# Design review of a minibinder against the At1g61610 PAN domain

The target was the PAN domain of the putative G-type lectin S-receptor-like serine/threonine-protein kinase At1g61610 from Arabidopsis thaliana.

Target sequence: CNQSLVAGQEDGFTVLKGIKVPDFGSVVLHNNSETCKDVCARDCSCKAYALVVGIGCMIWTRDLIDMEHFERGGNSINIRLA

Starting minibinder: GLNPFAGVEPLSEKEVEELRQRIIADGDEKGLFVLEQAQVFVKQEHPLAQKEQHLRIFRRNFPEAMERYEPFFIAMLKQ

A model of the two together, with the target as the first chain:
């Protein structure tokens, strides 16, 4: 990742649904016209993002640990591909 | 313990509004954000594990607000 310039068209995230999101995420405040995806994508240290019900936008710039699959409910997490 | 909601009475709507006004008066913008998100969260039912995670997320990301208001937020999430 170099300012998301790899081909300029990279959709570099894959989604996992029904997840207890990892611990140690950071909540992003004031996500005005910029999407949660945009916030994470422009930050090359960002490994994942999610729109978490009752939180808003969260990003992870560290190891993705303690994720679990919920049978019911949960959130979608978008994980950066290589 | 492990179930922070055991024995906790949910806040009434009046109590939530009183808490909101207190947070506003304290000037705690992050505390107000936490209250508003807790209200969104409790519009649906959630498993205990998800409620527990939500509390951990609030504690980690908004430590000052949680230090001030945590018992009230726990009561809100119980709903």
């Amino acid at each position: 990742c170099n300012q998301s310039l790899v081909a300029g068209q990279e959709d570099g995230f894959t989604v996992l649904k029904g997840i207890k999101v990892p611990d140690f995420g950071s909540v992003v405040l004031h996500n005005n016209s910029e999407t949660c995806k945009d916030v994470c994508a422009r930050d090359c240290s960002c490994k994942a993002y999610a729109l978490v019900v009752g939180i808003g936008c969260m990003i992870w710039t560290r190891d993705l640990i303690d994720m679990e699959h919920f049978e019911r409910g949960g959130n979608s997490i978008n994980i950066r591909l290589a | 313990g492990l179930n922070p909601f055991a024995g906790v009475e949910p806040l009434s709507e009046k109590e939530v509004e009183e808490l909101r006004q207190r947070i506003i008066a304290d000037g705690d913008e992050k505390g107000l954000f936490v209250l508003e998100q807790a209200q969104v969260f409790v519009k649906q039912e959630h498993p205990l594990a998800q409620k527990e995670q939500h509390l951990r997320i609030f504690r980690r990301n908004f430590p000052e607000a949680m230090e001030r208001y945590e018992p009230f937020f726990i009561a809100m999430l119980k709903q």

All structures and shifts in binding described here came from computation, and none was measured.

## Helix 3 at the target's Gly54 and Ile55

The first candidate, p.His54Ile, was predicted to weaken binding greatly relative to the starting design, which remained the reference. In helix 3, binder His54 had hydrogen-bonded to the backbone of target Gly54 and rested against that residue and Ile55. With isoleucine, the binder could not be placed reliably on the target. A branched hydrocarbon side chain cannot form that bond, so polarity or shape may have mattered here.

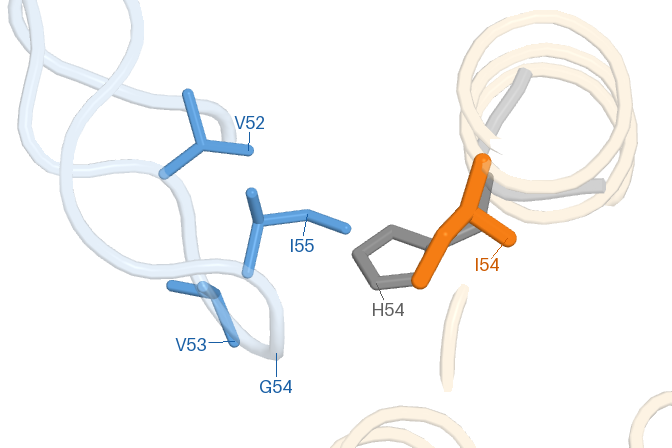
The p.His54Ile swap beside target Val52, Val53, Gly54 and Ile55, with the old side chain gray, the new one orange and target residues blue. Each close-up shows one of several predicted models, with close polar atoms joined by dashes; some don't hold up in repeat predictions, and the text doesn't count them.

## The rim and outlying positions

Pairing two swaps in p.Glu29Pro/p.Pro47Asp left predicted binding about the same, and neither was kept. Binder position 29, in helix 2, had no lasting target contact before or after. Loop residue Pro47 had only grazed target Arg72, and aspartate found no steady partner despite its complementary charge. Elsewhere, binder Gln50 gained a hydrogen bond to the backbone of target Arg72, and binder Gln53 met target Phe70.

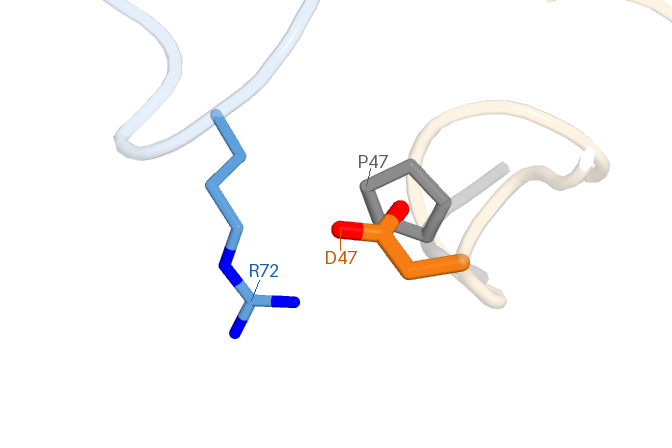
The p.Pro47Asp swap with target Arg72.

The candidate p.Ala6Pro/p.Asn61His was expected neither to help nor to hurt, and the reference stood. Binder loop position 6 stayed off the interface. In helix 3, Asn61 had hydrogen-bonded to the backbone of target Gly25 and Val27; histidine kept the Gly25 bond and lay against target Ser26 and Val27. Other binder residues gained contacts with target Val53 and Phe70 and lost some with Val27 and Leu29, perhaps an even trade.

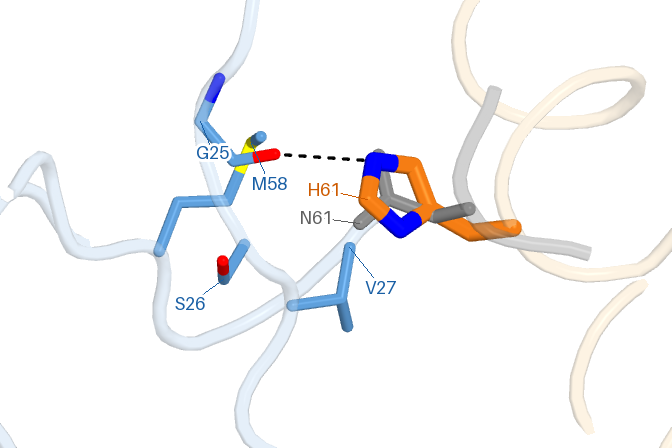
The p.Asn61His swap among target Gly25, Ser26, Val27 and Met58.

In helix 4, p.Phe72His made no appreciable difference to predicted binding and was set aside. Neither side chain held a contact with the target, which probably explained the indifference, although binder Phe33 slipped away from target Val27.

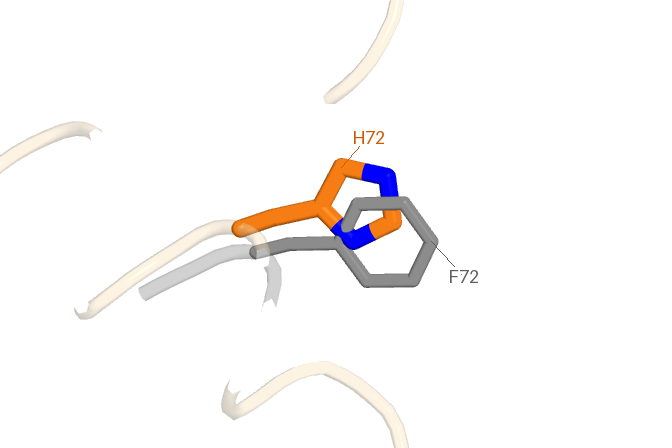
The p.Phe72His swap, with no target residue near enough to draw.

## The surface around target Ile55, Val27 and Leu29

Back in helix 3, p.His54Asn was predicted to strengthen binding and became the reference. Where histidine had bonded to the backbone of target Gly54, asparagine bonded to that of Val53, still leaning on Ile55. Binder Phe41 now met target Val53 and Gly54, and binder His46 reached Val53 too, while binder Val40 and Gln50 let go of target Gly54 and Phe70, respectively. The compact amide may have let its neighbours settle better while supplying a hydrogen bond that isoleucine could not.

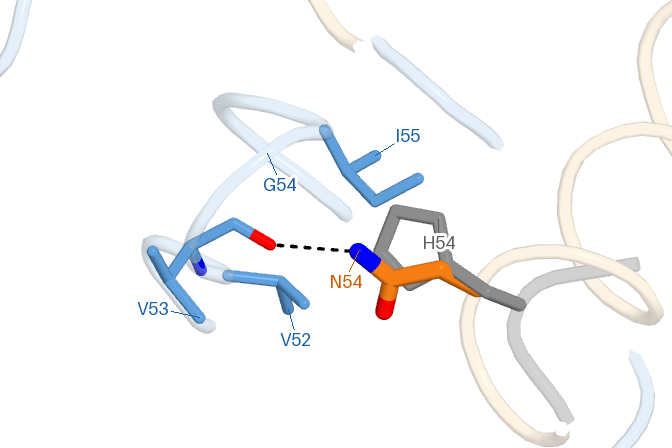
The p.His54Asn swap beside target Val52, Val53, Gly54 and Ile55.

With p.Phe33Tyr/p.Gln37Arg in helix 2, the design was expected to be a slightly stronger binder, and both swaps were carried forward. Tyr33 preserved phenylalanine's contacts with target Val27 and Leu29 and added a hydrogen bond to the backbone of target Ile55. Arg37 still lay against Ile55 but gave up glutamine's bond to that backbone and its contact with target Gly54. Binder Gln53 also gained target Phe70, while binder His46 left target Val53. The backbone bond had in effect passed from position 37 to 33, but neither swap could be credited alone.

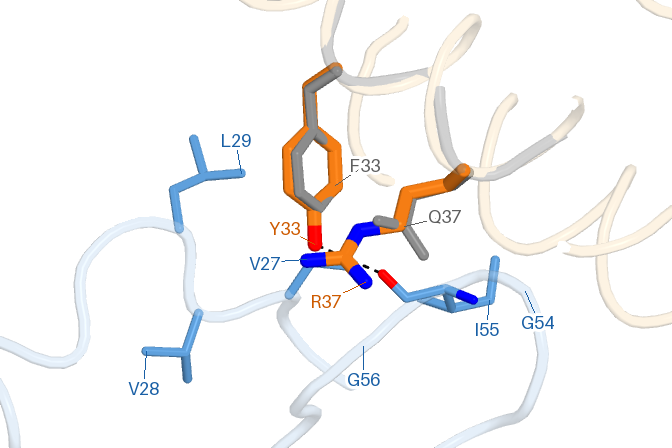
The p.Phe33Tyr/p.Gln37Arg swaps with target Val27 to Leu29 and Gly54 to Gly56.

Enlarging that ring through p.Tyr33Trp was expected to hurt, so tyrosine stayed. Tryptophan covered target Val27, Leu29 and Ile55 but made no bond to the Ile55 backbone. Binder Pro47 and Gln53 also parted from target Arg72 and Phe70. Extra nonpolar surface apparently could not replace the hydroxyl, at least once position 37 no longer supplied that bond.

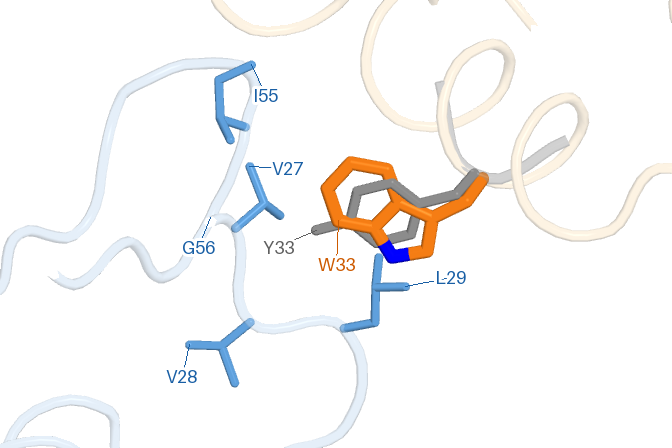
The p.Tyr33Trp swap near target Val27, Val28, Leu29, Ile55 and Gly56.

The swap p.Phe62Ile, in the loop after helix 3, was predicted to weaken binding and was dropped. Phenylalanine had spanned target Val27 and Leu29, whereas isoleucine only brushed Leu29. Among other shifts, binder Tyr33 lost target Val27, and binder Arg60 came near the similarly charged target Arg62. This patch seemed to need the ring's reach as well as its hydrophobicity.

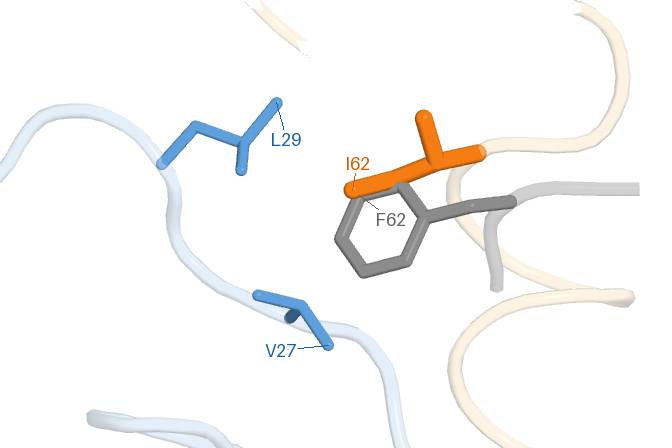
The p.Phe62Ile swap with target Val27 and Leu29.

The candidate p.Ala38Ile, in helix 2, was expected to help slightly and took over as the reference. Neither residue touched the target consistently, and the contacts did not explain the gain. Firmer packing within the binder was one untested possibility.

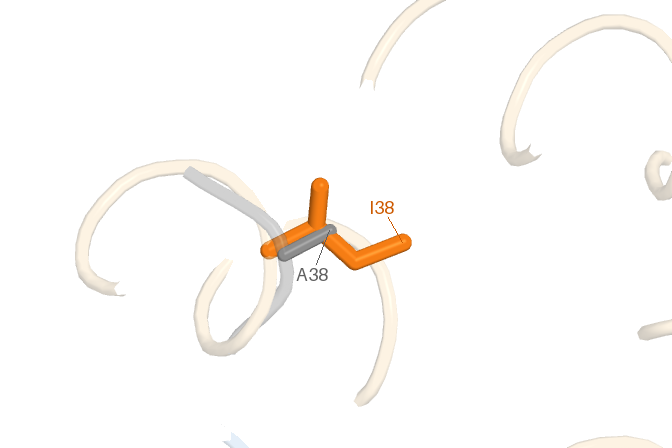
The p.Ala38Ile swap, with no target residue within drawing distance.

## Helix 3 and the loop leading into it

Introducing a charge with p.Phe58Arg gave what was expected to be a weaker binder, leaving the reference unchanged. Like phenylalanine, arginine lay against target Ile55, and it added a hydrogen bond to the backbone of target Gly54. Binder His46 and Gln50 reached target Val53, but binder Gln53 lost its packing against target Val21 and Phe70. The new bond may not have repaid the cost of replacing a ring with a charge beside a hydrophobic residue.

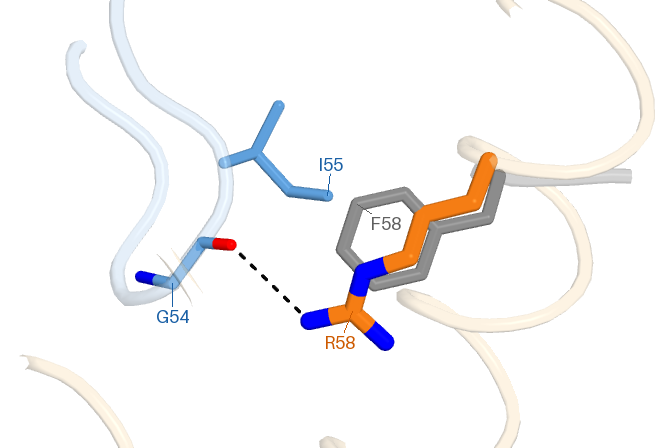
The p.Phe58Arg swap beside target Gly54 and Ile55.

Next door, p.Ile57Trp was predicted to weaken binding severely and was discarded. Binder Ile57 had nestled against target Ile55 and Met58, and with tryptophan no dependable arrangement of the complex emerged. The indole was probably too bulky for that space, though there were no new contacts to confirm this.

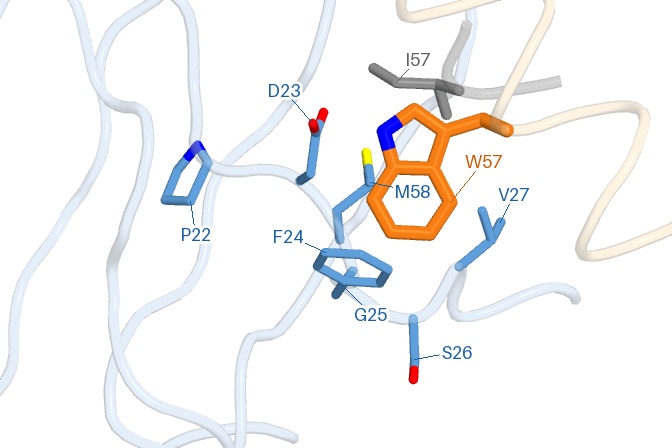
The p.Ile57Trp swap with target Pro22 to Val27 and Met58.

Tried alone, p.Pro47Asp was expected to hurt, and proline was retained. In this reference, binder Pro47 sat against target Arg72; aspartate merely skimmed it and formed no salt bridge, while binder Gln53 lost target Phe70. The same swap had been part of a neutral pair earlier, when proline hardly reached Arg72. There may now have been more to lose, although the earlier partner swap clouded the comparison.

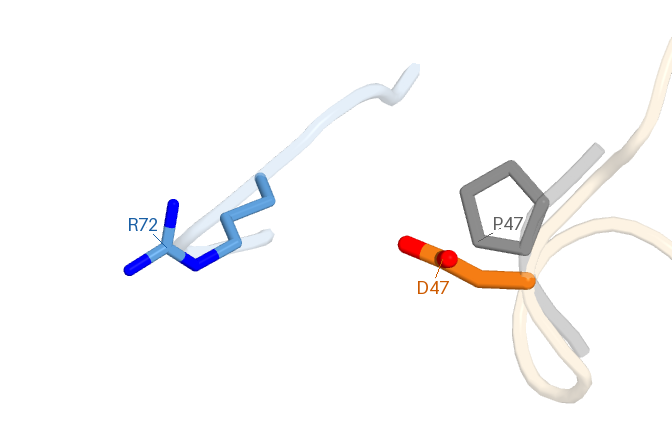
The p.Pro47Asp swap next to target Arg72.

The combination p.Ala49Glu/p.Phe58Arg was predicted to weaken binding and was not adopted. In helix 3, Glu49 touched target Phe70 as alanine had, and Arg58 again met target Ile55 and bonded to the Gly54 backbone. Binder Gln50 lost its hydrogen bond to target Asn75, and binder Lys30 and Pro47 separated from target Leu29 and Arg72. Since arginine alone had been unfavorable, glutamate evidently did not rescue it, but its own effect remained unknown.

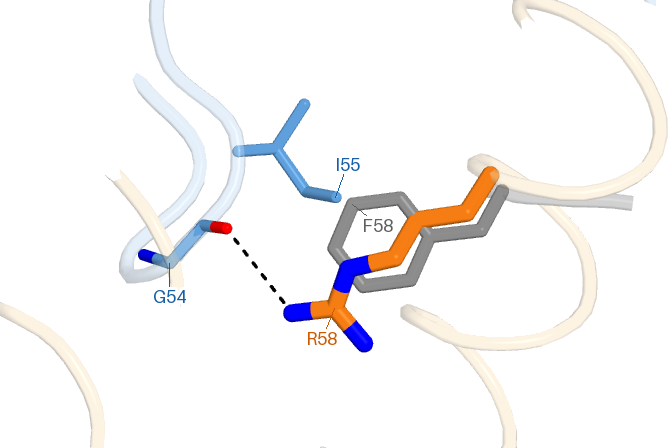
The p.Phe58Arg swap from this pair, with target Gly54 and Ile55.

The p.Phe58Ser candidate was expected to be a weaker binder than the reference, which kept its phenylalanine. Serine scarcely reached target Ile55, where the ring had rested, and a new salt bridge between binder Arg56 and target Asp23 did not compensate. Together with arginine, this suggested that position 58 needed nonpolar bulk.

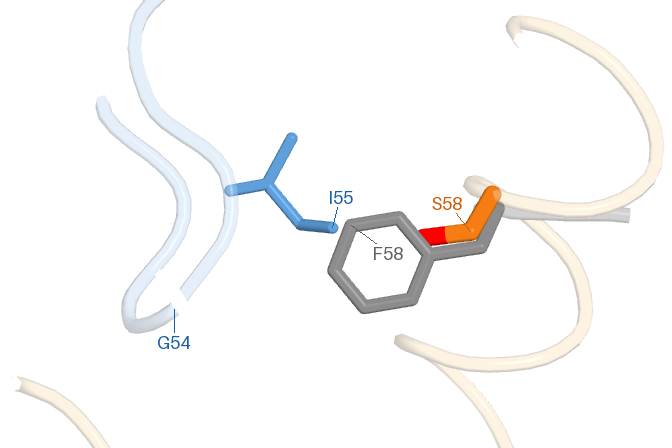
The p.Phe58Ser swap near target Gly54 and Ile55.

## The whole interface

The best design carried p.Phe33Tyr/p.Gln37Arg/p.Ala38Ile/p.His54Asn. It was expected to be a far stronger binder than the start, with moderate confidence in its modelled interface.

Final minibinder: GLNPFAGVEPLSEKEVEELRQRIIADGDEKGLYVLERIQVFVKQEHPLAQKEQNLRIFRRNFPEAMERYEPFFIAMLKQ

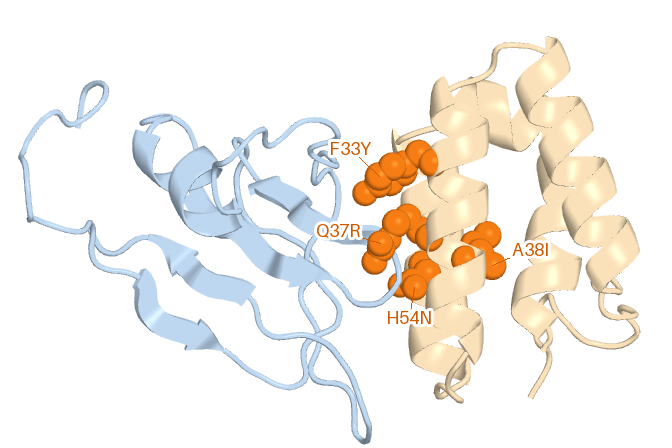
The final complex, with the target pale blue, the binder pale orange and the side chains that differ from the start as orange spheres.

The predictions favored a binder that covered the target's hydrophobic side chains and hydrogen-bonded to the backbone beside them. Binder Ile57 supplied a medium-sized aliphatic group for target Ile55 and Met58, while the binder's rings at Phe41, Phe58 and Phe62 covered target Val53, Ile55 and the Val27/Leu29 patch, respectively. The favored backbone partners were a small amide at binder position 54 and, alongside Arg37, tyrosine at 33. Binder Gln53 and Asn61 made further backbone bonds, with histidine apparently tolerated at 61. Proline was preferred at binder position 47 once it lay against target Arg72, and isoleucine was slightly preferred at 38, off the interface.

On the binder, the predictions argued against isoleucine at 54 or tryptophan at 57 most of all, and also against tryptophan at 33, charged or small polar residues at 58, and a shorter aliphatic side chain at 62.